# Substitutions in a minibinder against a hemerythrin-like protein

The starting design is a 69-residue minibinder that lays two helices against a largely helical face of its target, a hemerythrin-like protein from Rhodospirillales.

Target: MLVWREAMSTGHAEIDKAQKQFIAHINQFETALRQSGPDTAIGLFLTGLYDQAAINFSREEKVQRESSFPFLDAHHREHRVLLDRLAGIQNQYQAMPHKADHGQLLQDLAGLIKDWVSHHMVQSDVMLRRYMPHHPPHQPARARP

Starting design: SIDLRDYIKGLPKRMKKLYRLLRNAKKRYKKSLGKSKEAIAKGKAEVQLVKNTIQKRKDTFKMVVEELQ

This is the structural model for those sequences.
């Protein structure tokens, strides 16, 4: 079970709320896998992940423009990479025959979730904190790929 | 690149998929009523999970509409 921690805070209340909701969605997915099986769990998770990505990334991009965030282009490219991977997993799911083994799909989902949480949220999103009104300005150290 | 108007445009189709999942979950729960306590609990939990997801989508839609105004 994943837990949102203060170290993940972006300094923006609505973005932080969205991150908490995303973590809750992942935890609900894990519960649904145990209680309802993979077909229902994956179907619900993928629809929710798209909805959250569309809304959360739009909000993040707006806030970054308004705060003059210097890594805007790199951050938006991370959004495209995550959405492209999500689209690939959705295509895999839609192409699967019923009663197919979900092992590979679940591995791909786990990898996507790991990169979303540990890299994008924990490392990339948190960079915004220094550009919020009450945080001192700082010189960017290096652009991330 | 992320356009919330496209999110709204696709929402009816996504809600239709969620209501289909709800109907299927209700059918499985109904079939579980003559079976083990574990089967009944599983069916009930599945129905509730889909209901909660539908409610979250409705709440999210309201928030998106407000944000676009």
């Amino acid at each position: 079970m994943l837990v949102w921690r203060e170290a993940m805070s972006t300094g923006h209340a609505e973005i932080d709320k969205a991150q908490k909701q995303f973590i809750a969605h992942i935890n609900q997915f894990e519960t649904a896998l145990r209680q309802s099986g993979p077909d229902t769990a994956i179907g619900l998770f993928l629809t929710g992940l798209y909805d959250q990505a569309a809304i959360n990334f739009s909000r993040e991009e707006k806030v970054q423009r308004e705060s003059s965030f210097p890594f805007l282009d790199a951050h938006h490219r991370e959004h495209r990479v995550l959405l492209d991977r999500l689209a690939g997993i959705q295509n895999q799911y839609q192409a699967m025959p019923h009663k197919a083994d979900h092992g590979q799909l679940l591995q791909d989902l786990a990898g996507l979730i790991k990169d979303w949480v540990s890299h994008h949220m924990v490392q990339s999103d948190v960079m915004l904190r220094r550009y919020m009104p009450h945080h001192p300005p700082h010189q960017p150290a290096r652009a991330r790929p | 690149s992320i356009d919330l108007r496209d999110y709204i445009k696709g929402l009816p189709k996504r809600m239709k998929k969620l209501y289909r999942l709800l109907r299927n979950a209700k059918k499985r729960y109904k079939k579980s009523l003559g079976k083990s306590k574990e089967a009944i609990a599983k069916g009930k939990a599945e129905v509730q999970l889909v209901k909660n997801t539908i409610q979250k989508r409705k709440d999210t839609f309201k928030m998106v509409v407000e944000e676009l105004q």

On binder helix 1, I2 and L4 sit around target A54, I55, F57 and S58, Y7 and R14 meet target D51, and L21 rests on target L44. Helix 2 adds L49 and V50 against the same leucine, a hydrogen bond from E46 to target T40, and a salt bridge from R57 to target D51.

All structures and binding effects here are computed, not measured in a laboratory. Each design is compared with its parent, the best design up to that point. Substitutions are always in the binder.

1. K17→L gives a large predicted gain. K17, on helix 1, has no lasting contact, whereas the leucine settles against target T47 and Y93. The threonine methyl group and tyrosine ring probably suit a nonpolar neighbor better than a charged one. Binder I2 also picks up target E61 and H79. This design becomes the parent.

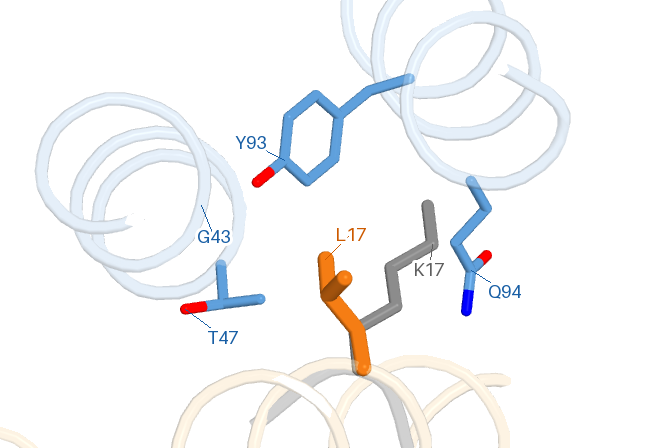
K17→L near target T47 and Y93, with the old binder laid onto the new pose, the old side chain in gray, the new one in orange and target residues in blue. Dashes in these pictures mark polar contacts in a single prediction; some don't hold up in repeat predictions, and the text doesn't count them.

2. L17→G is computed to be unfavorable. Glycine has no side chain to reach target T47 and Y93, and both contacts disappear. This suggests that leucine contributes through its own packing, beyond simply removing the lysine's charge. L17 stays.

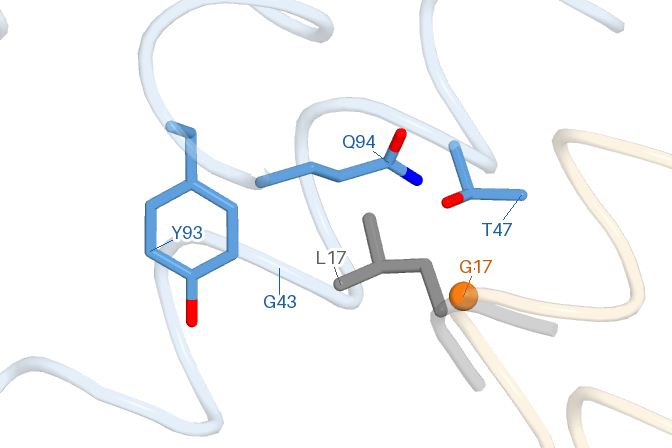
L17→G beside target G43, T47, Y93 and Q94.

3. L18→K is predicted to be very damaging. In the parent, L18 on helix 1 lies against target T47; with lysine, the binder cannot be placed reliably, so there are no new contacts to read. The cost of burying a charge is a plausible cause.

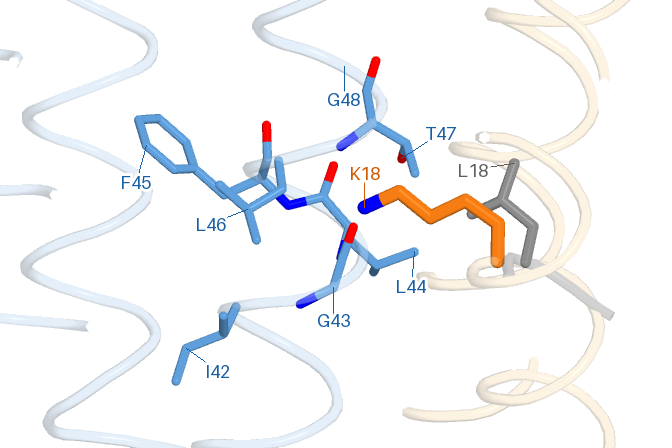
L18→K, with the variant laid onto the parent's pose, near target L44, T47 and G48.

4. V50→M brings a large predicted loss. V50 is one of the helix 2 residues gathered around target L44, and the methionine design has no dependable binding geometry. Both side chains are nonpolar, so the longer one may simply not fit.

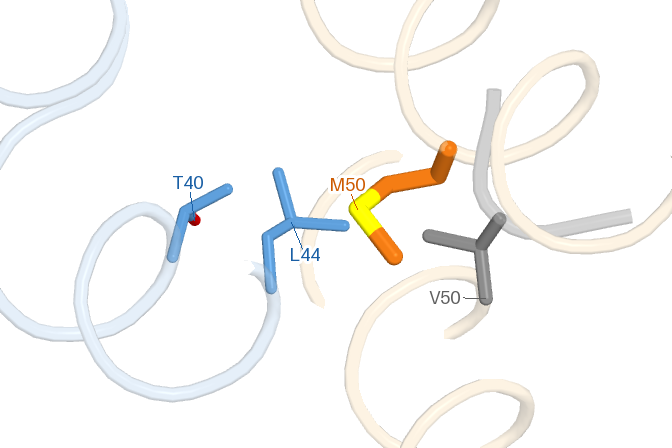
V50→M with target T40 and L44.

5. E67→L is computed to be strongly unfavorable. E67, near the end of helix 2, forms a salt bridge with target R59, while leucine finds no stable partner. New packing by binder R57 and T60 apparently cannot make up for the lost charge pair.

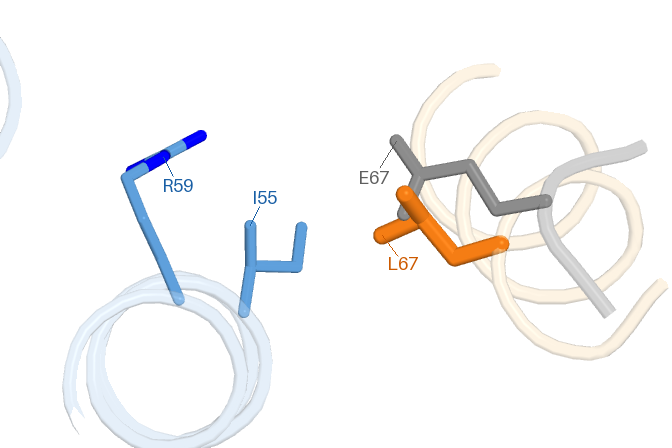
E67→L near target I55 and R59.

6. I2→F results in a predicted loss. At the start of helix 1, isoleucine touches target A54, F57, S58, E61, H79 and L83. Phenylalanine keeps the backbone hydrogen bond to E61 but packs only against A54 and L83. Although larger, the flat ring seems to match this surface less well.

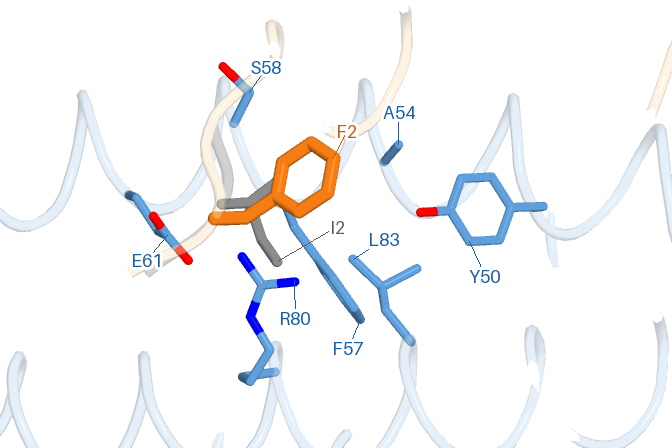
I2→F among target A54, F57, S58, E61 and L83.

7. L11→N is predicted to be highly damaging. L11 on helix 1 only grazes target D51, yet the asparagine design yields no trustworthy model of the complex. That contact does not explain the result. Leucine may support the binder's own fold, which the polar, weakly helix-forming asparagine could unsettle.

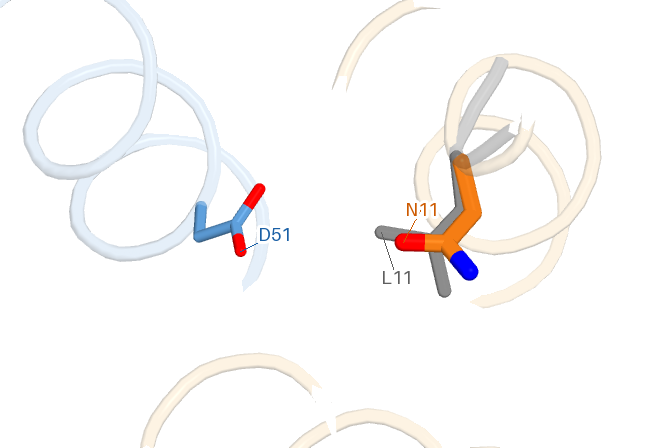
L11→N near target D51, with the variant laid onto the parent's pose.

8. N24→R is predicted to be tolerated, with no clear change. N24 on helix 1 hardly reaches target D39, whereas arginine forms a salt bridge with it and leans on H98 in a target loop. These additions may be too exposed to water to count for much. The parent keeps N24.

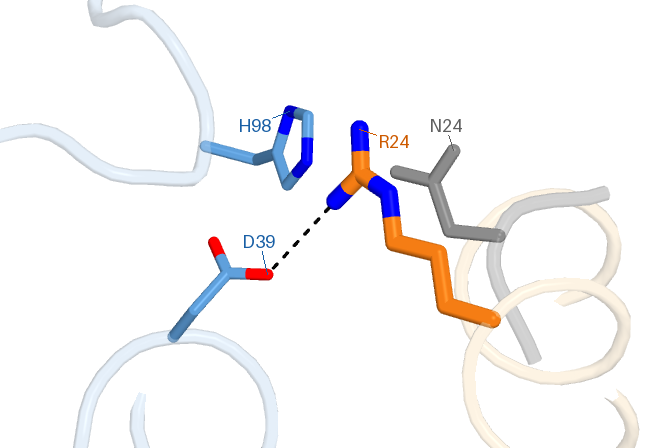
N24→R with target D39 and H98.

9. D3→I is predicted to be advantageous. D3 on helix 1 makes no persistent contact, but isoleucine fits against target A54, F57, E61 and L83, taking over A54 and F57 from binder I2. A branched hydrocarbon probably suits this mostly nonpolar patch, and it also removes a negative charge near target E61. This design is the new parent.

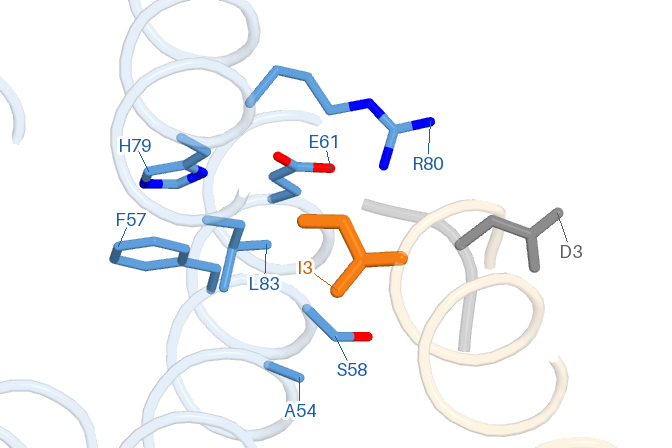
D3→I among target A54, F57, E61 and L83.

10. R57→T is computed to be favorable. On helix 2, the salt bridge to target D51 gives way to a hydrogen bond, and packing against D51 continues. Binder R14 also loses its salt bridge to D51, while binder T60 gains contact with target I55. The shorter side chain may let the helix sit more snugly. T57 is carried forward with L17 and I3.

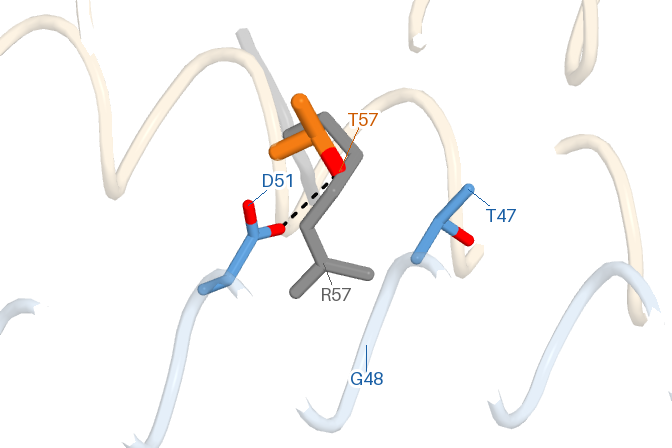
R57→T beside target T47, G48 and D51.

11. Y7→V causes a large predicted loss. The helix 1 tyrosine covers target Y50, D51 and A54 and hydrogen-bonds to D51; valine merely brushes D51 and A54. Binder T57 loses its hold on D51 too, although R14 regains its salt bridge. The ring's reach and its hydroxyl may both matter, but this design cannot separate them.

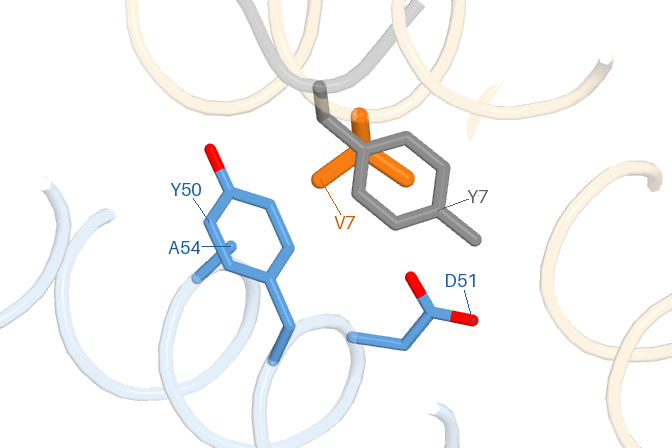
Y7→V with target Y50, D51 and A54.

12. D6→E leaves predicted binding about the same. D6 on helix 1 pairs with target R80, whereas glutamate drops that salt bridge and only skims target Y50. The bridge therefore appears to add little, at least while the negative charge remains. D6 is retained.

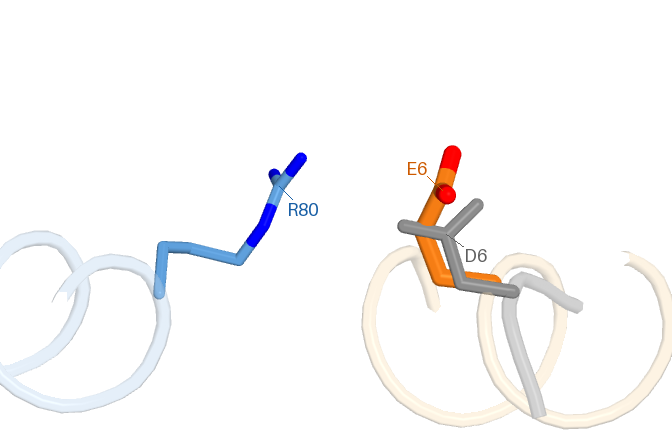
D6→E near target R80.

13. V50→K is computed to be very unfavorable. Valine rests on target L44, and with lysine, as with methionine, no convincing placement of the binder emerges. Both replacements are long and only one is charged, so a limit on size or shape is the simplest shared explanation.

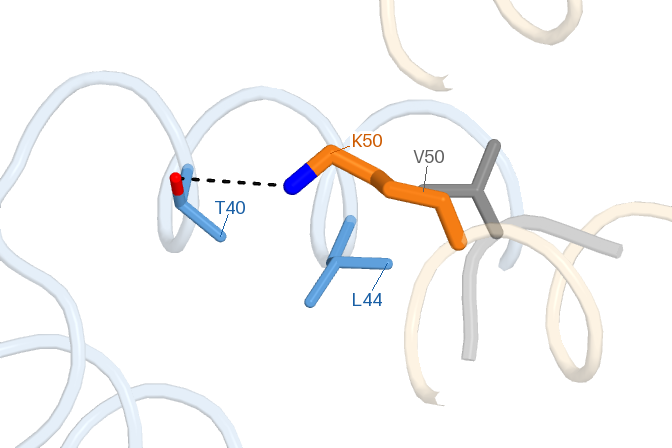
V50→K with target T40 and L44.

14. L18→F is predicted to be severely damaging. Phenylalanine keeps leucine's contact with target T47 and adds target L44, so the contacts alone do not account for the loss. Taken with the lysine result, it suggests that position 18 needs leucine's shape as well as its nonpolar character.

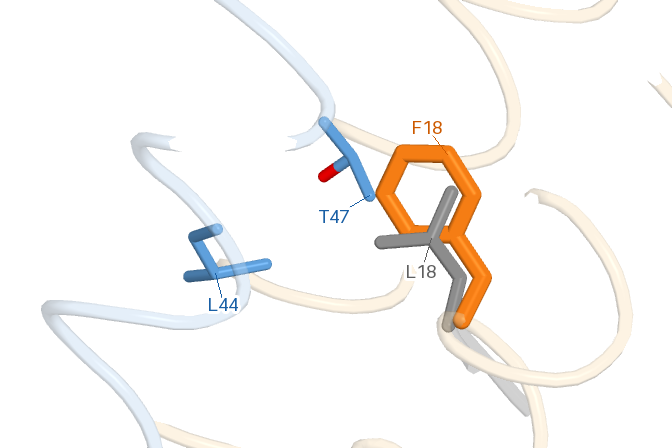
L18→F beside target L44 and T47.

15. With R14→F, the predicted loss is large. The helix 1 arginine lies along target Y50 and Q90, while phenylalanine meets target T47 and G48 instead. Binder I3, D6 and L17 lose contacts with target L83, R80 and Q94, respectively, which suggests that the ring shifts the seating of the whole helix.

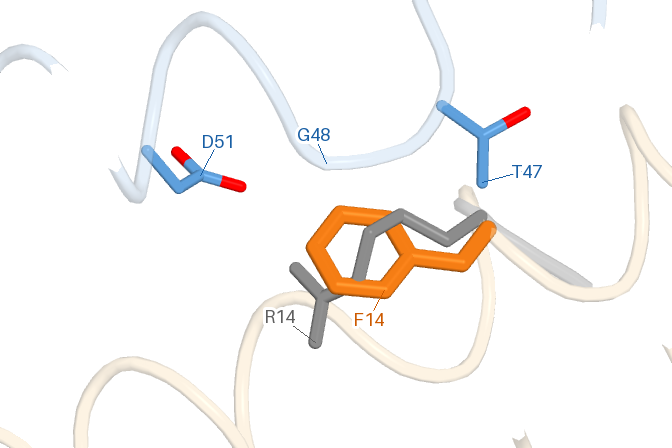
R14→F near target T47, G48 and D51, with the old binder laid onto the new pose.

16. I3→F is computed to be strongly unfavorable. The ring retains isoleucine's contacts with target A54, F57 and L83 and spreads to S58, E61, H76, H79 and R80. Binder T57, meanwhile, stops packing against target D51. The contacts give no clear cause, though accommodating the extra bulk may strain the fit elsewhere.

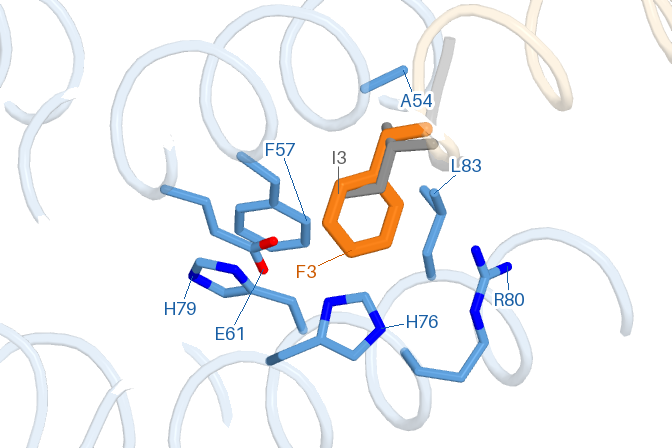
I3→F among target A54, F57, H76, H79, R80 and L83.

17. K13→Q is predicted to be tolerated, without an evident gain or loss. K13 on helix 1 hydrogen-bonds to target N91 and engages target Q94. Glutamine gives up N91 but still packs and hydrogen-bonds with Q94, so a long polar side chain seems sufficient without the charge. K13 stays in the parent.

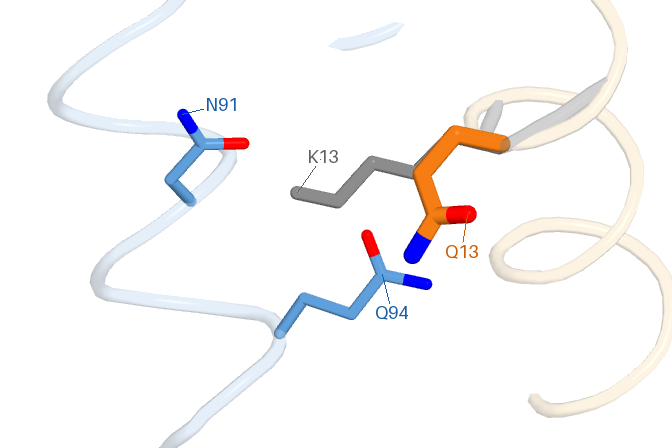
K13→Q with target N91 and Q94.

18. L21→F produces a predicted loss. Both side chains reach from helix 1 to target G43 and L44, and the ring adds target Y93. However, binder K13 and R20 lose hydrogen bonds with target Q94, and binder E46 no longer packs against target T40. The larger residue may wedge the neighboring surfaces apart.

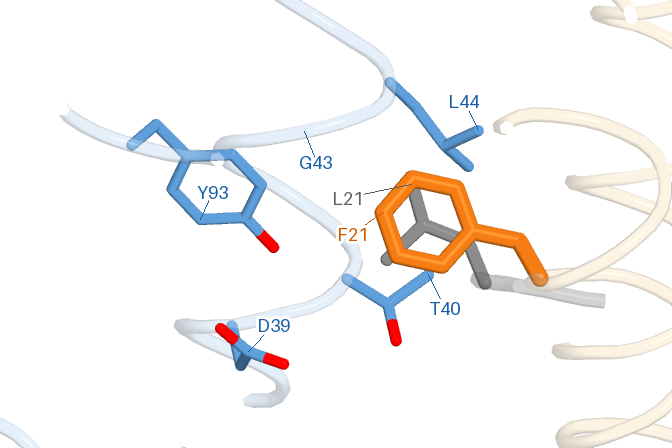
L21→F near target T40, G43, L44 and Y93.

19. L4→F is computed to be roughly neutral. L4 on helix 1 touches target S58, and phenylalanine extends this to target I55, while the salt bridge between binder D6 and target R80 is lost. The position appears to have room for a ring without profiting from it. L4 is kept.

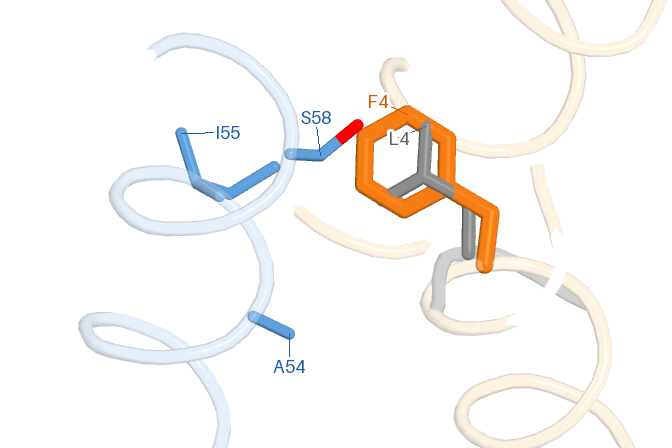
L4→F beside target A54, I55 and S58.

The best design overall is design 10, which carries D3→I + K17→L + R57→T. It shows a large predicted gain over the starting design, and its interface is modelled with confidence.

Final design: SIILRDYIKGLPKRMKLLYRLLRNAKKRYKKSLGKSKEAIAKGKAEVQLVKNTIQKTKDTFKMVVEELQ

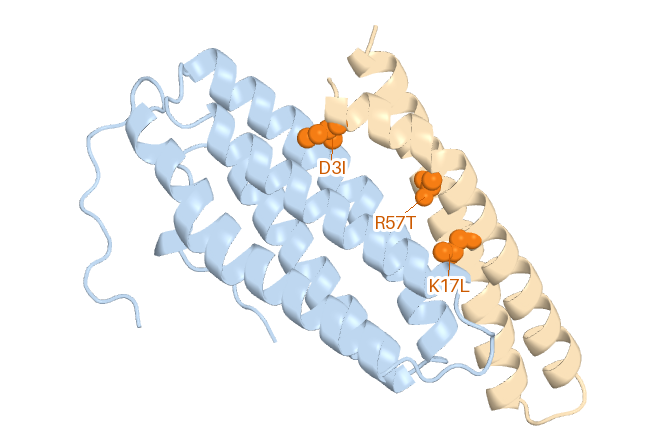
The whole final complex, with the target in pale blue, the binder in pale orange and the side chains of D3→I + K17→L + R57→T as orange spheres.

Against this target, the predictions favor branched aliphatic side chains at the main packing sites. Binder I3 covers target A54, F57 and L83; binder L17 meets target T47 and Y93, with L18 also on T47; and binder L21 and V50 flank target L44.

Among the polar positions, they favor binder Y7 and the short T57 hydrogen-bonding to target D51, binder R14 along target Y50 and Q90, and the acidic binder E67 opposite target R59. Salt bridges vary in predicted worth: the one from position 67 appears important, those from 6 and 24 seem to make little difference, and position 57 does better with threonine. Positions 4 and 13 accept the replacements tried.

The predictions argue against phenylalanine at binder positions 2, 3, 14, 18 and 21, long side chains at 50, lysine at 17 or 18, asparagine at 11, and cutting back the side chains at 7 or 17. They favor a side chain that fits its site over one that merely touches more of the target.